The target is the ComEA family DNA-binding protein from *Corynebacterium accolens*, and the binder is a nanobody; residues in each are numbered sequentially along the chain shown.

Target sequence: PDPALADAPTAAPAGGDKISLNSATAAELMELNGVGEVTAEAIVSFREERGGFKDVEELLEVSGIGPAKFAKLKDDVQL
Starting nanobody: DVQLQASGGGSVQAGGSLRLSCVASQNIAIFLLLGWYRQVPGSQRERVALIIGDLLDYAGSVEGRFTISRDNAKNSIYLQMNNLKPEDSAVYYCRAIRKGSYWGQGTQVTVSS

Predicted complex (target, then binder):
Amino acid sequence: PDPALADAPTAAPAGGDKISLNSATAAELMELNGVGEVTAEAIVSFREERGGFKDVEELLEVSGIGPAKFAKLKDDVQL
Amino acid sequence: DVQLQASGGGSVQAGGSLRLSCVASQNIAIFLLLGWYRQVPGSQRERVALIIGDLLDYAGSVEGRFTISRDNAKNSIYLQMNNLKPEDSAVYYCRAIRKGSYWGQGTQVTVSS
Repeated sequence: PDPALADAPTAAPAGGDKISLNSATAAELMELNGVGEVTAEAIVSFREERGGFKDVEELLEVSGIGPAKFAKLKDDVQL
Repeated sequence: DVQLQASGGGSVQAGGSLRLSCVASQNIAIFLLLGWYRQVPGSQRERVALIIGDLLDYAGSVEGRFTISRDNAKNSIYLQMNNLKPEDSAVYYCRAIRKGSYWGQGTQVTVSS
């Protein structure tokens, strides 16, 4: 494993596992539960059109993300 | 086209209670999210309490003290704030999300020691 994570005792990213809505790639967004290619692309398109997410709740405005999906995602994302 | 009017703020002593109300201009049953946020000058608005579909979500700092509720017949949401602390002082905003995000005007809450 790359020692760039050396300040932590773990071999893989262990802390701060939240995915950044404003910088994550579509591939990284697809790691989120319930987010496939179409939804990931919609997230990226939304942030590009708006100049970034202002808060996590704006995910509800993205096509393919309703209340149930948002409730599952909200704790796994950050700006 | 959706308008939200927040009210119920004021000044209280620490340990006191306030109830905020927010009235919508149309049927609140249609919204994906209804909620209350607060903002201290110089900071970003922060989540306080949300109704997300059928789920309730509270910021950890207010859990057990604040209760969000709604009354669909009155197109209103409420925030019951108990055991208030000075750090709860802020401008409180209601919010509704459906095909856009709608915000009420703020209502000031001031909690004195």

Every structure and binding effect described here was computed; nothing was measured.

## Lys99Asn

Flagging Lys99Asn — probably tighter than the starting design, by prediction. Position 99 sits in the binder's CDR3. Lys99 had no steady contact with the target, and Asn99 came only within grazing distance of the target's Glu61. Elsewhere, binder Arg47 gained modelled salt bridges to target Glu57 and Asp75. The new side chain did so little itself that the contacts don't clearly explain the gain. The variant became the current lead.

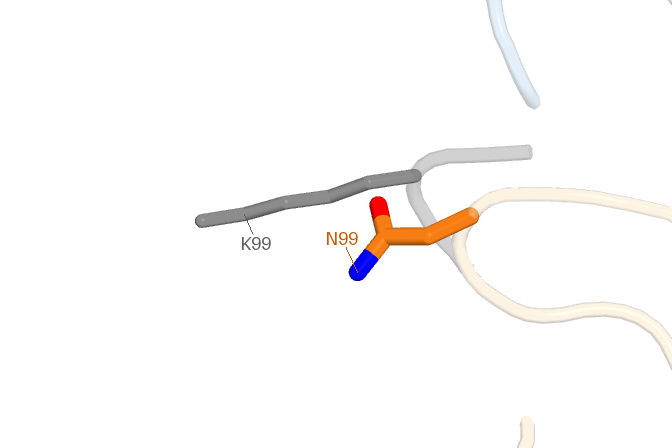
Close-up of Lys99Asn, with the old side chain in gray and the new one in orange; target residues are colored blue in these views, but none is close enough to be drawn here. Here and below, any dashes link polar atoms that lie close in one sampled model; only those that persist from model to model count as bonds in the text.

## Gly100Asn

Gly100Asn is worth a look, because it is predicted to improve binding to the target. Gly100, the next residue along CDR3, only brushed target Glu61. Asn100 made a modelled hydrogen bond to target Arg50. Around it, binder Leu33 and Leu50 now packed against Glu57, and binder Ser101 hydrogen-bonded to Glu61. In exchange, Arg47 lost both its salt bridges and binder Asp57 lost its packing on target Lys74, though not its salt bridge there. A likely reason for the gain is that asparagine offers a polar side chain where glycine has none. This variant became the current lead.

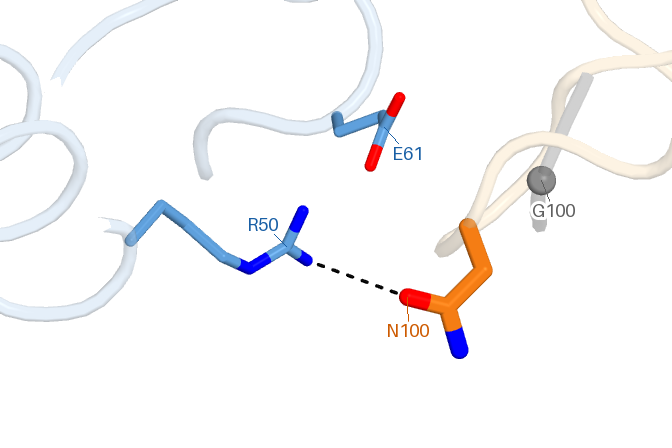
Close-up of Gly100Asn, with target residues Arg50 and Glu61.

## Leu32Phe

Binding-wise, the Leu32Phe variant is predicted to be unchanged. Position 32 is in CDR1, where Leu32 packed against target Leu60 and Pro67. Phe32 kept both contacts and added Gly66, while the hydrogen bond from Asn100 to Arg50 disappeared. The larger aromatic ring touched more of the target, but that extra contact may have been offset by the loss in CDR3. The current lead kept Leu32.

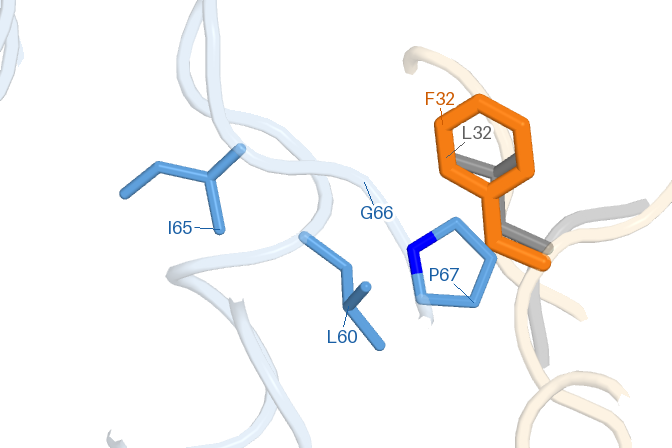
Close-up of Leu32Phe, with target residues Leu60, Ile65, Gly66 and Pro67.

## Leu32Lys

Leu32Lys vs. the current lead (predicted binding): advantage to the variant. Leu32 offered only greasy packing on target Leu60 and Pro67. Lys32 kept that packing and added side-chain hydrogen bonds to the backbone of target Leu60 and Ile65. Lysine probably suited this spot because its long chain can lie against greasy neighbors while its charged end reaches polar backbone. The variant became the current lead, now carrying Lys32, Asn99 and Asn100.

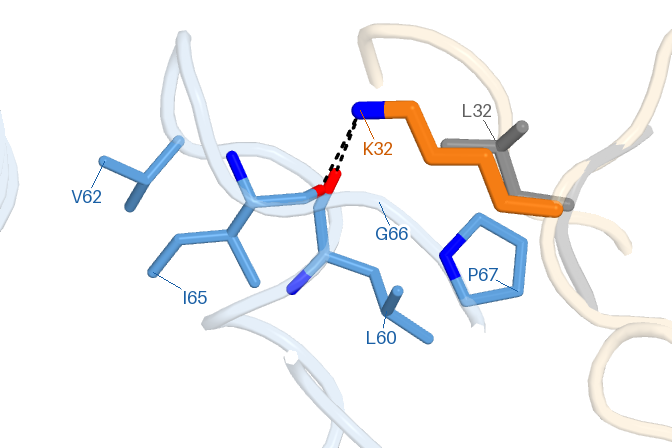
Close-up of Leu32Lys, with target residues Leu60, Val62, Ile65, Gly66 and Pro67.

## Leu56Ile

Against the current lead, Leu56Ile likely ties on binding, according to the prediction. Position 56 lies in CDR2, and neither Leu56 nor Ile56 held any steady contact with the target. The two side chains are equally greasy and the same size, so a swap away from the interface would be expected to matter little. The current lead kept Leu56.

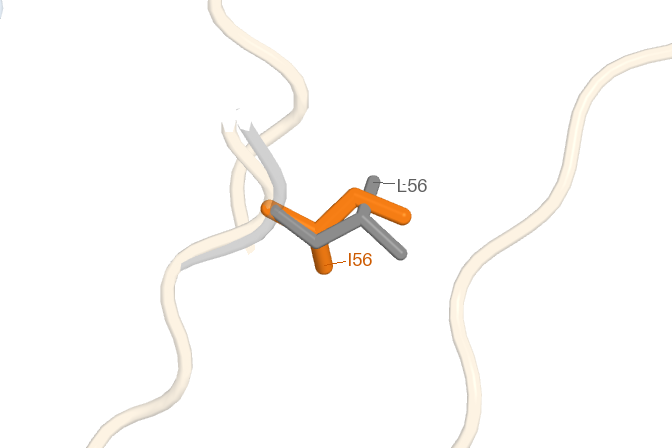
Close-up of Leu56Ile, with no target residue close enough to be drawn.

## Asn99Val

Mutant: Asn99Val; predicted classification: affinity-reducing. This edit returned to the CDR3 position first changed from lysine. Asn99 and Val99 both made only glancing contact with target Glu61, so the contact pattern hardly separates them. They are similar in size but not in polarity, which suggests that a greasy side chain is a poor fit beside a charged glutamate. The current lead kept Asn99.

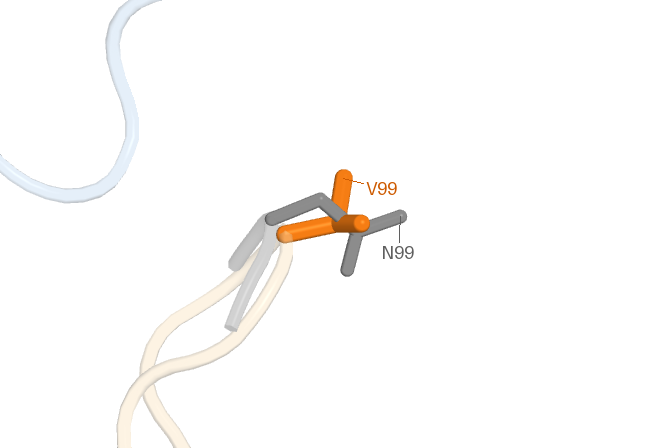
Close-up of Asn99Val, with no target residue close enough to be drawn.

## Asp57Glu

Flagging Asp57Glu — probably indistinguishable from the current lead, by prediction. In CDR2, Asp57 formed a salt bridge with target Lys74, and Glu57 on the binder formed the same one. Binder Arg47 also regained packing and a salt bridge with the target's own Glu57, without any predicted benefit. Both acids carry the negative charge that Lys74 calls for, which probably explains why the extra length made no difference. The current lead kept Asp57.

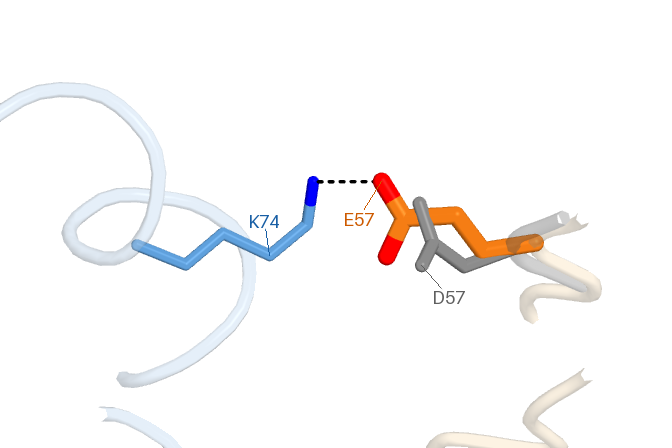
Close-up of Asp57Glu in the binder, with target residue Lys74.

## Ser101Val

Ser101Val is worth a look, because it is predicted to impair binding to the target, and by a large margin. In CDR3, Ser101 bonded to target Glu61 twice over, with one hydrogen bond from its backbone and another from its side chain. Val101 lost both and merely packed against Glu61. Valine's side chain cannot hydrogen-bond, so it probably left the charged glutamate poorly matched. The current lead kept Ser101.

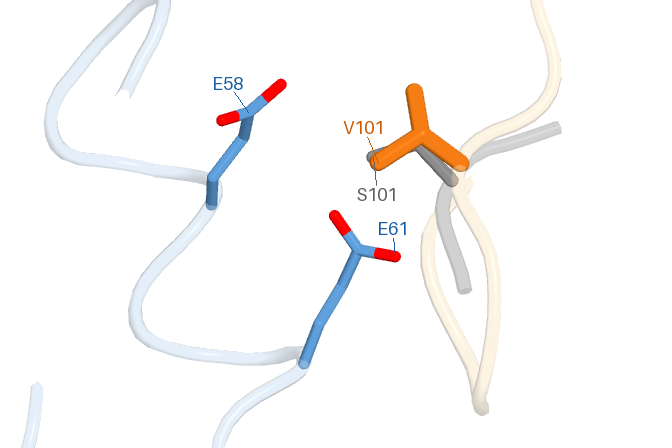
Close-up of Ser101Val, with target residues Glu58 and Glu61.

## Ile52Leu

Binding-wise, the Ile52Leu variant is predicted to be impaired. Ile52, in CDR2, packed against target Pro67 and Phe70. Leu52 held on to Phe70 but lost Pro67, and binder Leu50 lost its packing on target Glu57. Since the two side chains match in size and greasiness, the difference probably lies in their shape, with isoleucine filling this greasy patch better. The current lead kept Ile52.

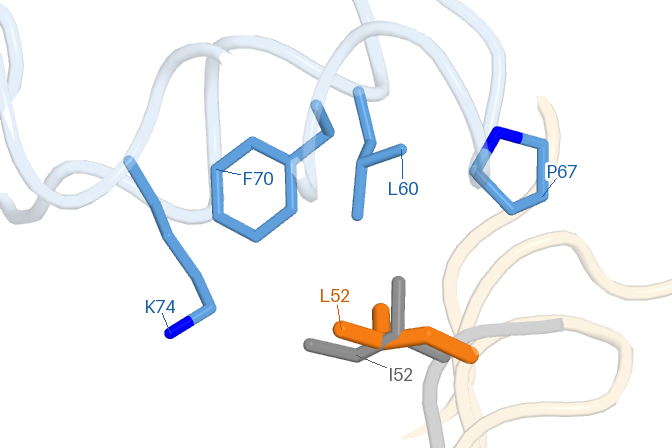
Close-up of Ile52Leu, with target residues Leu60, Pro67, Phe70 and Lys74.

## Gly53Val

Gly53Val vs. the current lead (predicted binding): advantage to the current lead. Gly53, also in CDR2, lightly touched target Pro67. Val53 packed against that proline more fully, yet Lys32 lost its hydrogen bond to the backbone of target Ile65. The added bulk may have cost more in the neighboring contact than it earned in its own. The current lead kept Gly53.

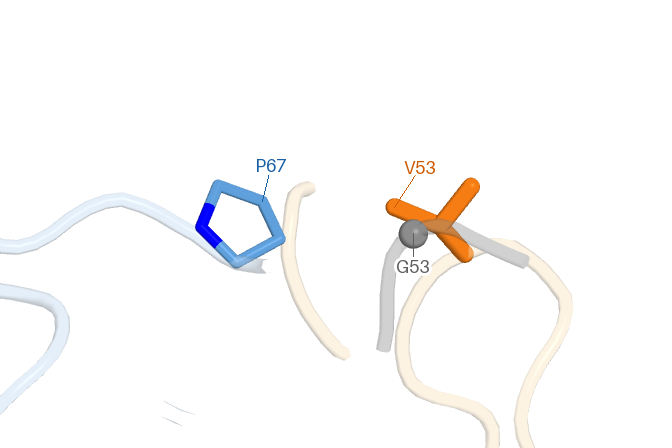
Close-up of Gly53Val, with target residue Pro67.

## Asn99Met

Against the current lead, Asn99Met likely loses on binding, with a large predicted drop. As before, Asn99 only skimmed target Glu61, and Met99 did the same. The contacts alone therefore don't account for the size of the loss. Methionine is greasy and longer than asparagine, so it may suit this place beside a charged residue poorly, as valine seemed to. The current lead kept Asn99.

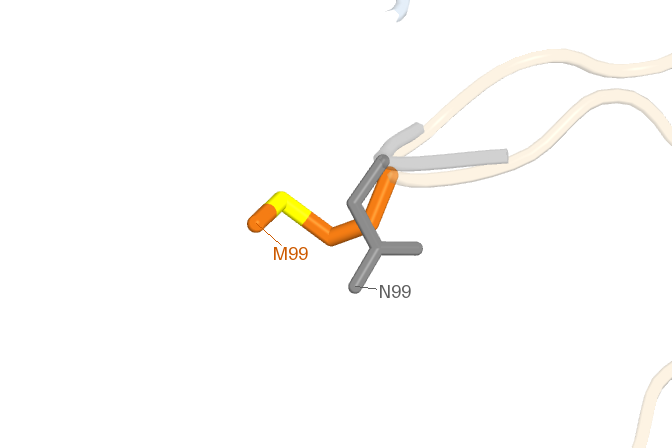
Close-up of Asn99Met, with no target residue close enough to be drawn.

## Asn100Gly

Mutant: Asn100Gly; predicted classification: affinity-reducing. This edit undid the earlier change at position 100, now with Lys32 present. In the current lead, Asn100 had only light contact with target Arg50 and Glu61, its earlier hydrogen bond no longer being modelled. Gly100 kept just the touch on Glu61. Removing the side chain probably gave up a useful polar presence near Arg50. The current lead kept Asn100.

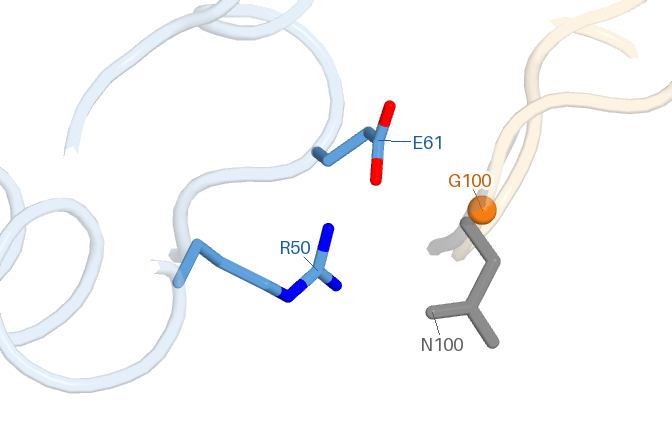
Close-up of Asn100Gly, with target residues Arg50 and Glu61.

## Asn100Asp

Flagging Asn100Asp — probably indistinguishable from the current lead, by prediction. Where Asn100 lightly touched target Arg50 and Glu61, Asp100 formed a salt bridge with Arg50 but also brought its negative charge close to the negative Glu61. The attraction and the repulsion may have roughly cancelled. The current lead kept Asn100.

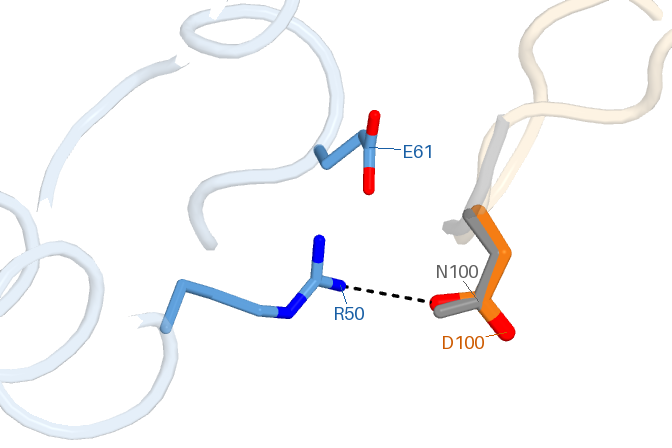
Close-up of Asn100Asp, with target residues Arg50 and Glu61.

## Leu33Ile

Leu33Ile is worth a look, because it is predicted to impair binding to the target severely. Leu33, in CDR1, packed against target Glu57 and Leu60. For Ile33 the model settled on no reliable placement, so there are no new contacts to compare. The side chains differ only in where they branch, which hints that shape matters here, but the cause remains uncertain. The current lead kept Leu33.

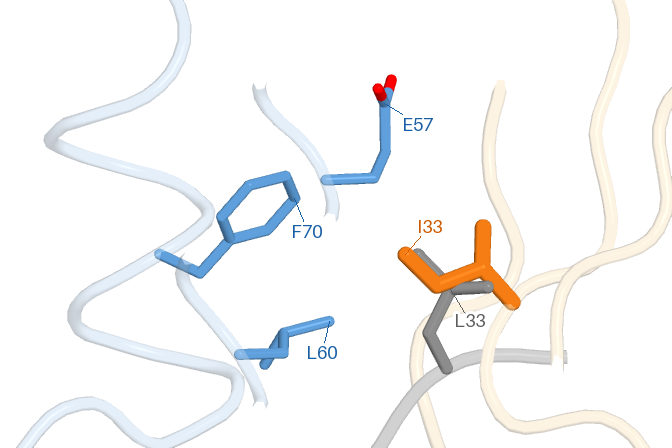
Close-up of Leu33Ile, with target residues Glu57, Leu60 and Phe70.

## Ser101Asn

Binding-wise, the Ser101Asn variant is predicted to be impaired. Ser101 held target Glu61 through hydrogen bonds from both backbone and side chain. Asn101 lost both and only packed against Glu61, much as valine had. Asparagine is polar, so polarity alone was evidently not enough; its larger size may have prevented serine's close arrangement. The current lead kept Ser101.

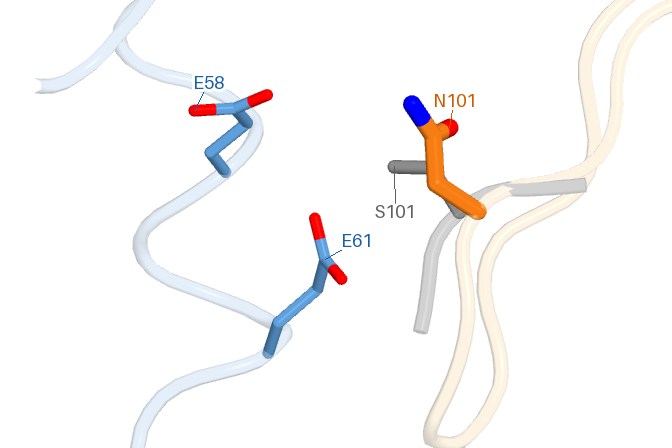
Close-up of Ser101Asn, with target residues Glu58 and Glu61.

## Lys32Val

Lys32Val vs. the current lead (predicted binding): advantage to the current lead. Lys32 combined packing on target Leu60 and Pro67 with side-chain hydrogen bonds to the backbone of Leu60 and Ile65. Val32 kept the packing but lost the hydrogen bonds, which a valine side chain cannot make. That loss is the likely reason for the weaker prediction. The current lead kept Lys32.

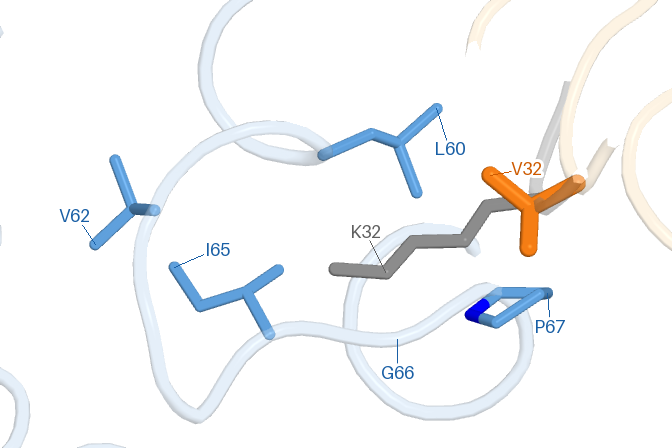
Close-up of Lys32Val, with target residues Leu60, Val62, Ile65, Gly66 and Pro67.

## The final design

The best design overall was the starting nanobody carrying Leu32Lys/Lys99Asn/Gly100Asn. It is predicted to bind far better than the start, though its modelled interface earned only moderate confidence.

Final nanobody: DVQLQASGGGSVQAGGSLRLSCVASQNIAIFKLLGWYRQVPGSQRERVALIIGDLLDYAGSVEGRFTISRDNAKNSIYLQMNNLKPEDSAVYYCRAIRNNSYWGQGTQVTVSS

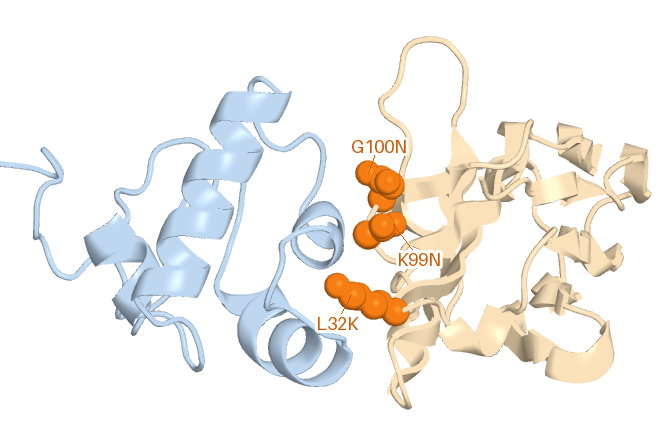
The whole final complex, with the target in pale blue, the binder in pale orange, and the side chains that differ from the start as orange spheres.

## What this target wants from a binder

The predictions favor a greasy core with well-matched polar contacts around it. In the core, binder Leu33 and Ile97 pack against target Glu57 and Leu60, while Ile52 covers Pro67 and Phe70. Leu33 and Ile52 each fared worse when leucine and isoleucine were exchanged, so shape seems to count there as well as greasiness.

Position 32 favors a long side chain that can pack and also hydrogen-bond to the target's backbone: lysine was predicted better than leucine or valine, and phenylalanine only matched leucine. Position 101 favors serine, whose paired hydrogen bonds to Glu61 were lost with both valine and asparagine. Position 99 favors asparagine over lysine, valine and methionine, although its contacts explain little. Position 100 favors a polar side chain near Arg50, with asparagine and aspartate about equal and glycine weaker.

Charge should be paired with its opposite. Binder Asp57 or Glu57 suits target Lys74, and binder Arg95 forms salt bridges with target Asp55 and Glu57, though no replacement for Arg95 was tried.

The predictions advise against greasy side chains beside Glu61, added bulk at Gly53, and trusting a new contact on its own: several edits gained one without any predicted improvement.